Scientist: The target is phosphoribosylaminoimidazole carboxylase from Treponema denticola.

Target sequence: MRPLVIILMGSSSDMGHAEKIASELKTFGIEYAIRIGSAHKTAEHVVSMLKEYEALDRPKLYITIAGRSNALSGFVDGFVKGATIACPPPSDSFAGADIYSSLRMPSGISPALVLEPKNAALLAARIFSLYDKEIADSVKSYMESNAQKIIEDDSKLKR

Starting binder: GRFESLSPENQRRFVELFKSYYNRFAKDMGKPEIDDDRAREIAAAYIDALGLSIKLAEEAEARALAVLAFQDLN

Folding the sequences together gives this model.
């Protein structure tokens, strides 16, 4: 069964952030969908799309992008059976304190928090690698490539 | 409203699920628990304000709404 990542952003203004995640997912060969929905402003729309995705017989993971209160990650994680990763866009709202809304979750609600969009995609890839060999191979290749780059950069300084 | 258009059985089941999740969150986070009347009031207000279609007392919907309401109110 091919894994699917649903990237759900609270506003189209976060499209650039979503596209960074999607581009990295593509490098791991992971299919994705980019969607828009707000927990407060369009709750029925979000519920409807979550029901549709949850009905798919595929491994699934949700990556949420919402600034300010970041209510979207808790709402999605409370609804779905799979994993949720909160990847909020950069913000200095409340002197950066808005990130705590993604950290302070009640018992039984467990979205992960990953600030860098490429690392959110990497975490999704690492989760799927537990049972998908092709994705596991791609994660291994990614890590080997990073290690090789460092060794090569060091070798240039020795001379 | 939308909540009151549900059958009395579905209203009761949804309020029970909503209250259960809300109070679990409240207890774990050191916040006030709510009684049946308050739970019904909050659940009905959120269902109506958010325009949610609740046909059955589904656990996933009650859980998600409880998370949202708890975070908004605390």
């Amino acid at each position: 069964m091919r894994p699917l990542v649903i990237i759900l952003m609270g506003s189209s203004s976060d499209m650039g952030h979503a596209e960074k995640i999607a581009s990295e997912l593509k490098t791991f060969g992971i299919e994705y969908a980019i969607r828009i929905g707000s927990a407060h402003k369009t709750a029925e729309h979000v519920v409807s799309m979550l029901k549709e995705y949850e009905a798919l017989d595929r491994p699934k993971l949700y990556i949420t992008i919402a600034g300010r209160s970041n209510a979207l990650s808790g709402f999605v994680d409370g609804f779905v059976k799979g994993a949720t990763i909160a990847c909020p866009p950069p913000s200095d709202s409340f002197a950066g304190a808005d990130i705590y809304s993604s950290l302070r979750m009640p018992s039984g609600i467990s979205p992960a928090l990953v600030l860098e969009p490429k690392n959110a995609a990497l975490l999704a890839a690492r989760i799927f690698s537990l049972y998908d060999k092709e994705i596991a191979d791609s994660v291994k290749s990614y890590m080997e490539s990073n290690a090789q780059k460092i060794i090569e950069d060091d070798s240039k300084l020795k001379r | 409203g939308r909540f009151e258009s549900l059958s009395p059985e579905n209203q009761r089941r949804f309020v029970e699920l909503f209250k259960s999740y809300y109070n679990r969150f409240a207890k774990d986070m050191g916040k006030p628990e709510i009684d049946d009347d308050r739970a019904r009031e909050i659940a009905a207000a959120y269902i109506d304000a958010l325009g949610l279609s609740i046909k059955l007392a589904e656990e996933a919907e009650a859980r998600a709404l409880a998370v949202l309401a708890f975070q908004d109110l605390n």

Colleague: All structures and effects on binding here come from computational prediction, not measurement.

Scientist: What happens when we change the binder's tyrosine 46 to phenylalanine in helix 2 and glutamine 71 to methionine in helix 3?

Colleague: The candidate is predicted to bind about as tightly as the starting design, which remains the current lead. Neither ring at position 46 makes a lasting contact with the target. Gln71 only grazes a patch that includes target Met105, whereas Met71 packs against that residue, with no evident benefit in this pairing.

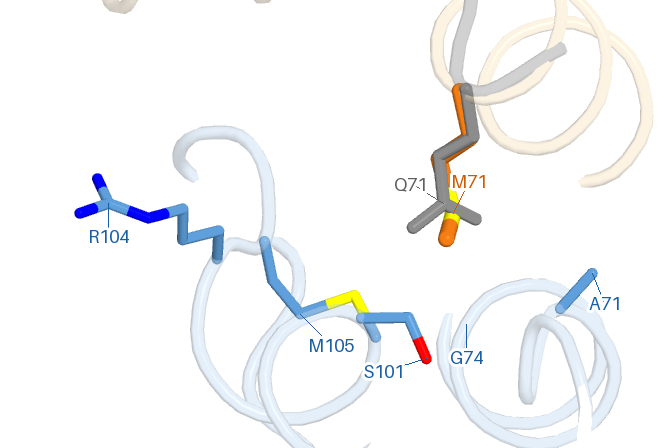
Glutamine 71 (gray) to methionine (orange), with target Ala71, Gly74, Ser101, Arg104 and Met105 in blue. Throughout, dashed lines are the polar contacts of just the one model drawn; the text counts only contacts that most of the models share.

Scientist: How about glutamate 61 to alanine with leucine 68 to methionine, both in helix 3?

Colleague: That pair is predicted to bind more weakly and is dropped. Glu61 forms a salt bridge with target Lys51 and lies against Phe79, while Leu68 meets target His40 and Phe75. Neither replacement can be placed reliably, so the loss could come from either site.

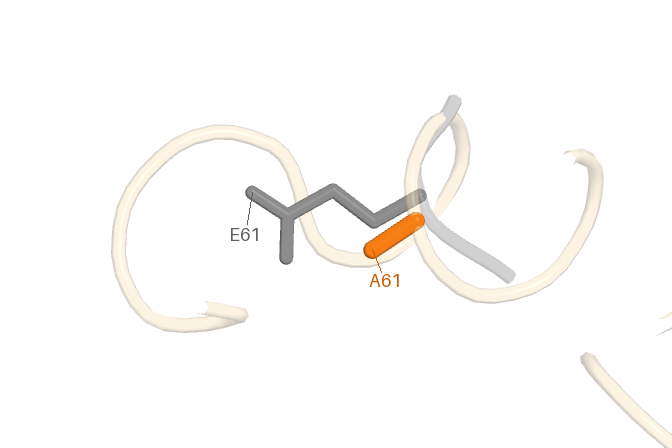
Glutamate 61 to alanine, with the old binder overlaid on the new pose and no target residue near enough to draw.

Scientist: And valine 67 to tyrosine, in the same helix?

Colleague: Predicted binding is essentially unchanged, so valine stays. Val67 touches target Gly74 and Ile109, and the larger tyrosine also reaches Met105 and Pro106. Binder Arg24 and Asp28 gain contacts around target Ser107, but binder Leu52 loses target Glu44. A wider footprint need not mean a better interface.

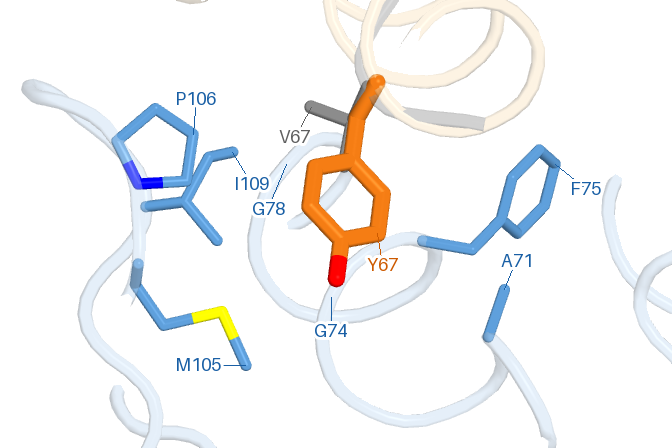
Valine 67 to tyrosine, with target residues including Gly74, Met105, Pro106 and Ile109.

Scientist: What about glutamate 58 to aspartate, in the loop before helix 3, together with glutamine 71 to methionine?

Colleague: This candidate is predicted to bind slightly more tightly and becomes the current lead. The shorter Asp58 gives up glutamate's salt bridge to target Lys51, while Met71 again replaces a glancing touch with packing against target Met105. Two nonpolar methionines suit each other, but Met71 brings no gain in its earlier pairing, so neither substitution earns the credit alone.

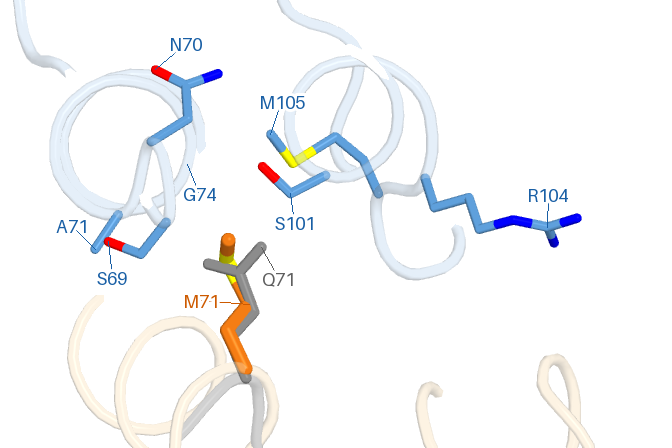
Glutamine 71 to methionine, with target residues including Asn70, Ala71 and Met105.

Scientist: Suppose helix 3 takes alanine 60 to proline and aspartate 72 to glutamate.

Colleague: The design is then predicted to bind more weakly, and neither is kept. Ala60 rests on target Phe79, and Asp72 hydrogen-bonds to target His40. The new arrangement is uncertain. Proline may disturb the local backbone, or the longer glutamate may misalign that hydrogen bond.

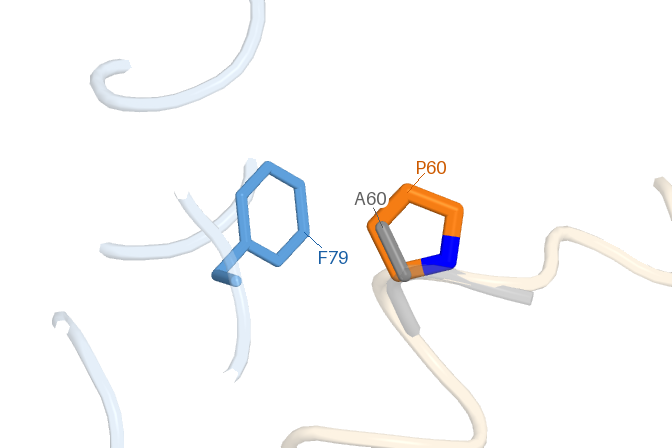
Alanine 60 to proline, beside target Phe79.

Scientist: What does leucine 50 to alanine do at the end of helix 2?

Colleague: Weaker binding is predicted, so the current lead stands. Leu50 packs against target His40 and Ala43. Alanine's methyl group may be too short to preserve that packing, though its own position is unresolved.

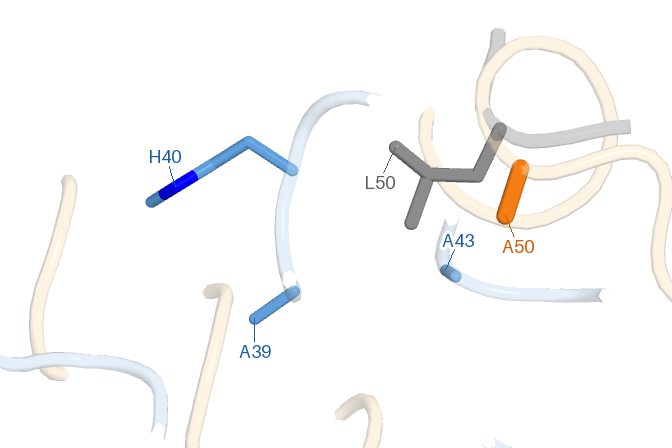
Leucine 50 to alanine, with target Ala39, His40 and Ala43.

Scientist: And serine 53 to alanine in the loop, paired with valine 67 to leucine?

Colleague: This candidate is predicted to bind more weakly and is set aside. Ser53 hydrogen-bonds to target Glu44 through its backbone, which alanine could in principle also do. Leucine might fit differently from valine against target Gly74 and Ile109. With no dependable placement for either, the contacts leave the cause open.

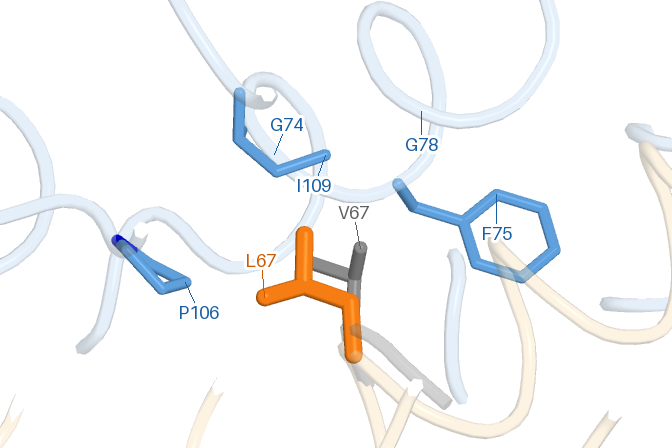
Valine 67 to leucine, with target Gly74, Phe75, Gly78, Pro106 and Ile109.

Scientist: In helix 1, how does aspartate 28 to threonine fare?

Colleague: It is predicted to bind much like the current lead and isn't adopted. Threonine still touches target Ser107 but lacks aspartate's hydrogen bond to it, and binder Leu52 slips off target Glu44. That suggests the hydrogen bond contributes little.

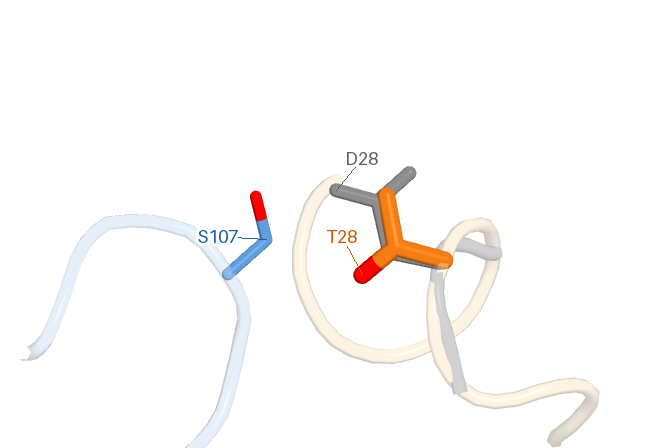
Aspartate 28 to threonine, beside target Ser107.

Scientist: What about leucine 68 to phenylalanine?

Colleague: With phenylalanine the binder is predicted to bind more weakly, so leucine stays. In the current lead, Leu68 nestles among target Ala39, His40 and Phe75. The ring has no well-defined position, and I infer that being hydrophobic isn't enough here: shape probably matters too.

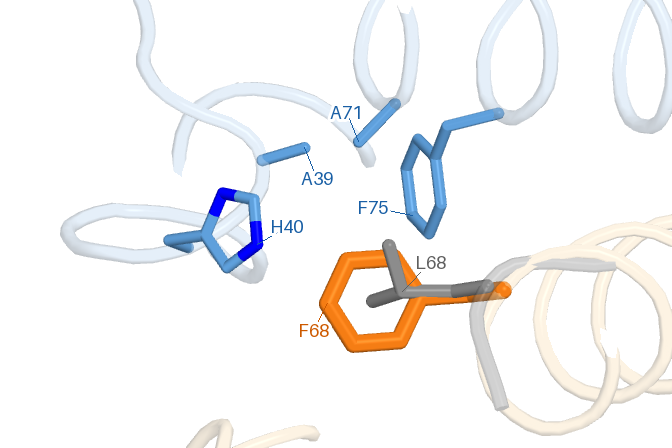
Leucine 68 to phenylalanine, with target Ala39, His40, Ala71 and Phe75.

Scientist: Take glycine 51 to tyrosine, just after helix 2, with valine 67 to arginine.

Colleague: That candidate is predicted to bind far more weakly and is discarded. Gly51 merely brushes target Glu44, while Val67 covers target Gly74 and Ile109. The new contacts can't be trusted. Arginine would bring charge to a nonpolar patch, and tyrosine would add bulk and restrict the loop, so either might be responsible.

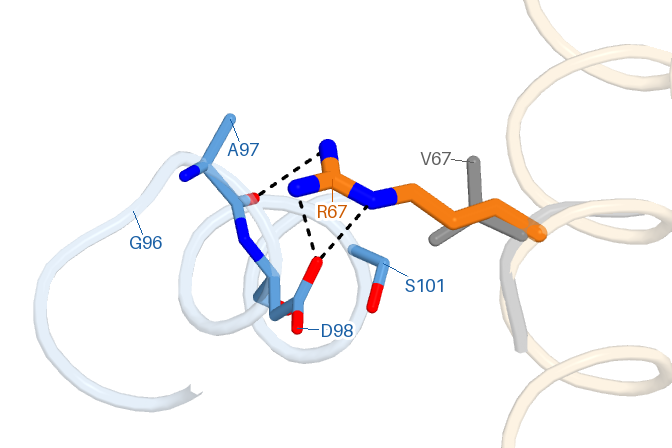
Valine 67 to arginine, with the old binder overlaid on the new pose and target Gly96, Ala97, Asp98 and Ser101.

Scientist: How do glutamate 61 to methionine and valine 67 to methionine do together?

Colleague: The prediction is weaker binding, and the current lead holds. Glu61 lies against target Val47, Lys51 and Phe79, and methionine cannot reproduce its salt bridge to the lysine. Met67 puts a long, flexible chain where compact valine meets target Gly74 and Ile109. Neither methionine is clearly located, and their effects can't be separated.

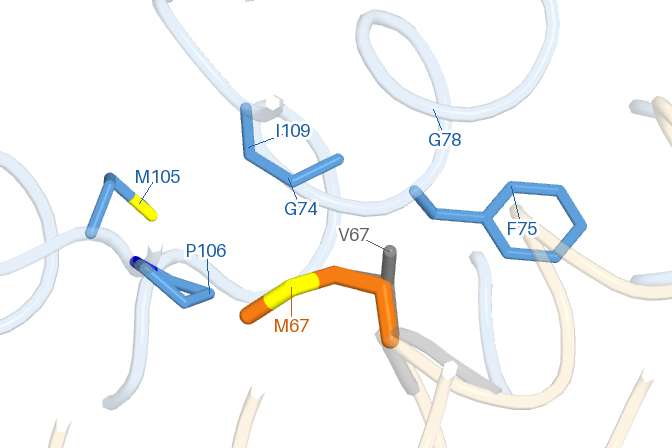
Valine 67 to methionine, with target residues including Gly74, Pro106 and Ile109.

Scientist: And methionine 29 to isoleucine in helix 1, with leucine 50 to serine?

Colleague: The pair is predicted to bind more weakly, so both are left behind. Met29 contacts target Met105 and Pro106, and Leu50 contacts target His40 and Ala43. The resulting geometry is unclear, but branched isoleucine has less reach, and small, polar serine is unlikely to replace leucine's packing.

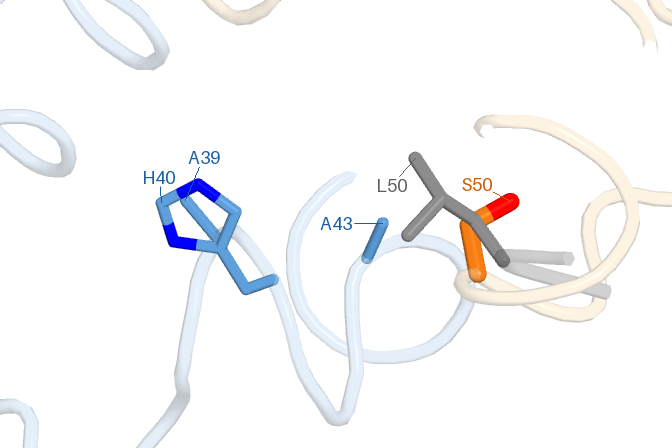
Leucine 50 to serine, with target Ala39, His40 and Ala43.

Scientist: What does glutamate 61 to isoleucine do alone?

Colleague: It is predicted to bind slightly more weakly, and glutamate is retained. Isoleucine cannot form the salt bridge to target Lys51, and whether it keeps the packing against target Val47 and Phe79 is uncertain. The small penalty suggests that this charge pair isn't essential.

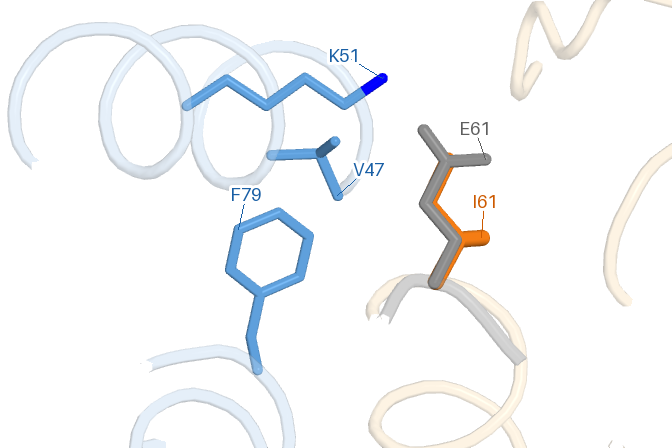
Glutamate 61 to isoleucine, with target Val47, Lys51 and Phe79.

Scientist: How about alanine 64 to serine, a turn further along helix 3?

Colleague: This candidate is predicted to bind more weakly, so alanine stays. Ala64 tucks against target Phe75 and Phe79. Serine's placement is doubtful, but a hydroxyl beside those rings would probably shed water without finding a good hydrogen-bond partner.

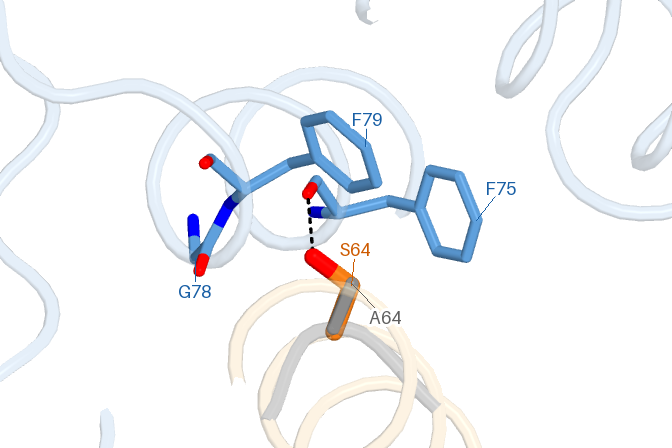
Alanine 64 to serine, with target Phe75, Gly78 and Phe79.

Scientist: What happens with leucine 50 to glycine?

Colleague: The design is predicted to bind more tightly and becomes the current lead. Leucine's packing against target His40 and Ala43 gives way to backbone-to-backbone hydrogen bonds with His40, Ala43 and Glu44. Glycine may permit a close approach or backbone shape that alanine and serine don't.

Elsewhere, binder Leu52 gains target Val47, binder Leu68 gains target Ala71, and binder Asp58 forms a salt bridge with target Lys51. In exchange, binder Phe25 leaves target Ile109, and binder Glu61 stops packing against target Lys51 and Phe79.

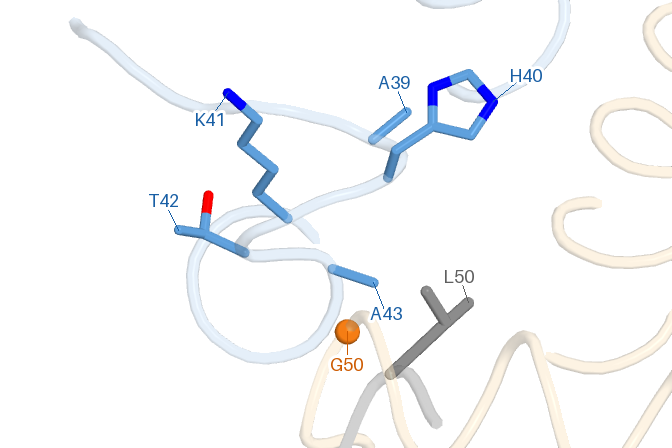
Leucine 50 to glycine, with target Ala39, His40, Lys41, Thr42 and Ala43.

Scientist: And leucine 68 to serine?

Colleague: Far weaker binding is predicted, and the substitution is rejected. Leu68 now sits among target Ala39, His40, Ala71 and Phe75. Serine can't be positioned with confidence, but it would probably leave this largely nonpolar pocket underfilled.

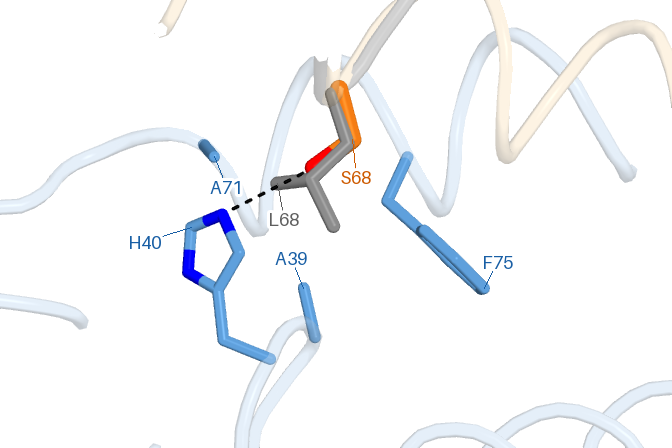
Leucine 68 to serine, with target Ala39, His40, Ala71 and Phe75.

Scientist: What about alanine 49 to leucine in helix 2, with valine 67 to tyrosine?

Colleague: That candidate is predicted to bind far more weakly, leaving the current lead in place. Ala49 skims target His40 and Lys41, Val67 meets target Gly74 and Ile109, and neither replacement has a reliable position. Tyrosine's earlier neutral result casts suspicion on leucine's bulk next to binder Gly50, but tyrosine could also fit differently in the rearranged interface.

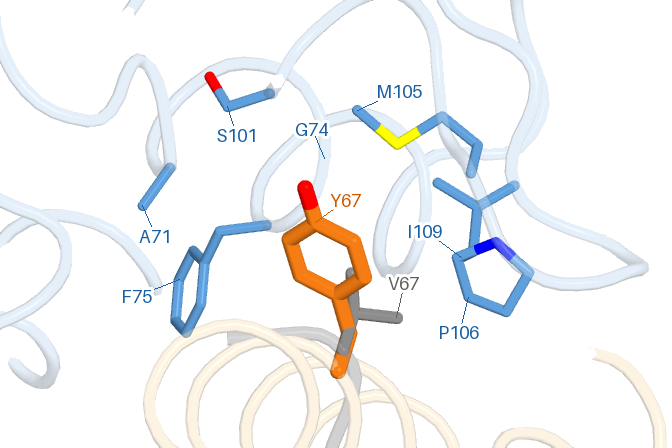
Valine 67 to tyrosine, with target residues including Gly74, Met105, Pro106 and Ile109.

Scientist: How does arginine 24 to glutamine in helix 1 fare alongside glutamate 61 to threonine?

Colleague: The candidate is predicted to bind more tightly, and both substitutions are kept. Position 24 has no persistent target contact before or after. Thr61 gives up glutamate's packing against target Val47 and its salt bridge to Lys51, only grazing those residues and Phe79. Binder Leu65 gains target Phe75, while binder Gly50 loses its hydrogen bond to target His40. The new packing may help, but the contacts don't clearly explain the gain or assign it to either substitution.

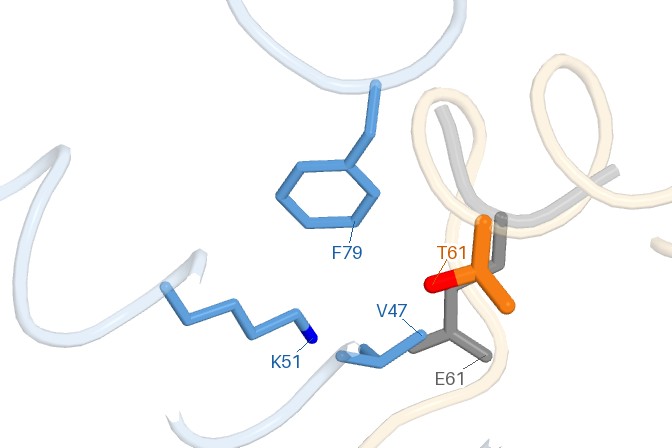
Glutamate 61 to threonine, with target Val47, Lys51 and Phe79.

Scientist: Which design is best overall?

Colleague: That last candidate, which carries arginine 24 to glutamine, leucine 50 to glycine, glutamate 58 to aspartate, glutamate 61 to threonine and glutamine 71 to methionine. It is predicted to bind far more tightly than the start, with moderate confidence in the modelled interface.

Its sequence is: GRFESLSPENQRRFVELFKSYYNQFAKDMGKPEIDDDRAREIAAAYIDAGGLSIKLADEATARALAVLAFMDLN

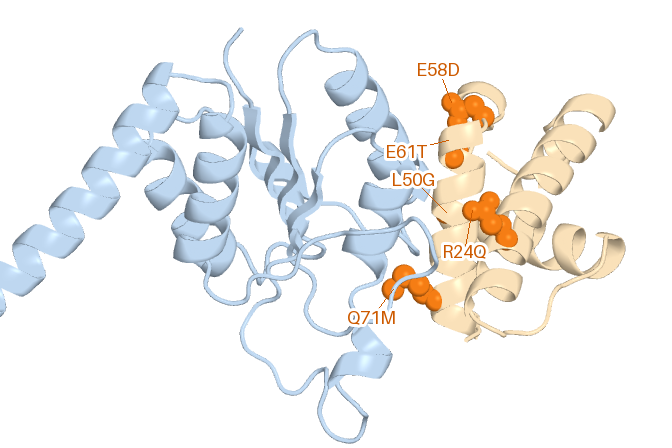
The final complex, with the target pale blue, the binder pale orange and side chains that differ from the start as orange spheres.

Scientist: So what does this target want from a binder?

Colleague: The predictions favor closely fitting nonpolar side chains along helix 3: small Ala60 and Ala64 at the target's Phe75 and Phe79 patch, Leu65 beside them, and Leu68 among target Ala39, His40 and Phe75. Binder Val67, Phe70 and Met71, with Phe25 and Met29 from helix 1, cover the area around target Met105, Pro106 and Ile109.

They also favor glycine at binder position 50, whose backbone bonds to target Ala43 and Glu44, with binder Leu52 and Leu56 against target Val47. Other polar contacts join binder Ser53 to target Glu44, binder Asp58 to target Lys51 and binder Asp72 to target His40. Binder positions 28 and 61 appear able to do without a charge.

The clearest things to avoid in the binder are serine at 64 or 68, phenylalanine at 68 and alanine at 50. Bulk at 49 or 51, proline at 60 and arginine at 67 are suspect too, though their predicted losses come only from paired substitutions.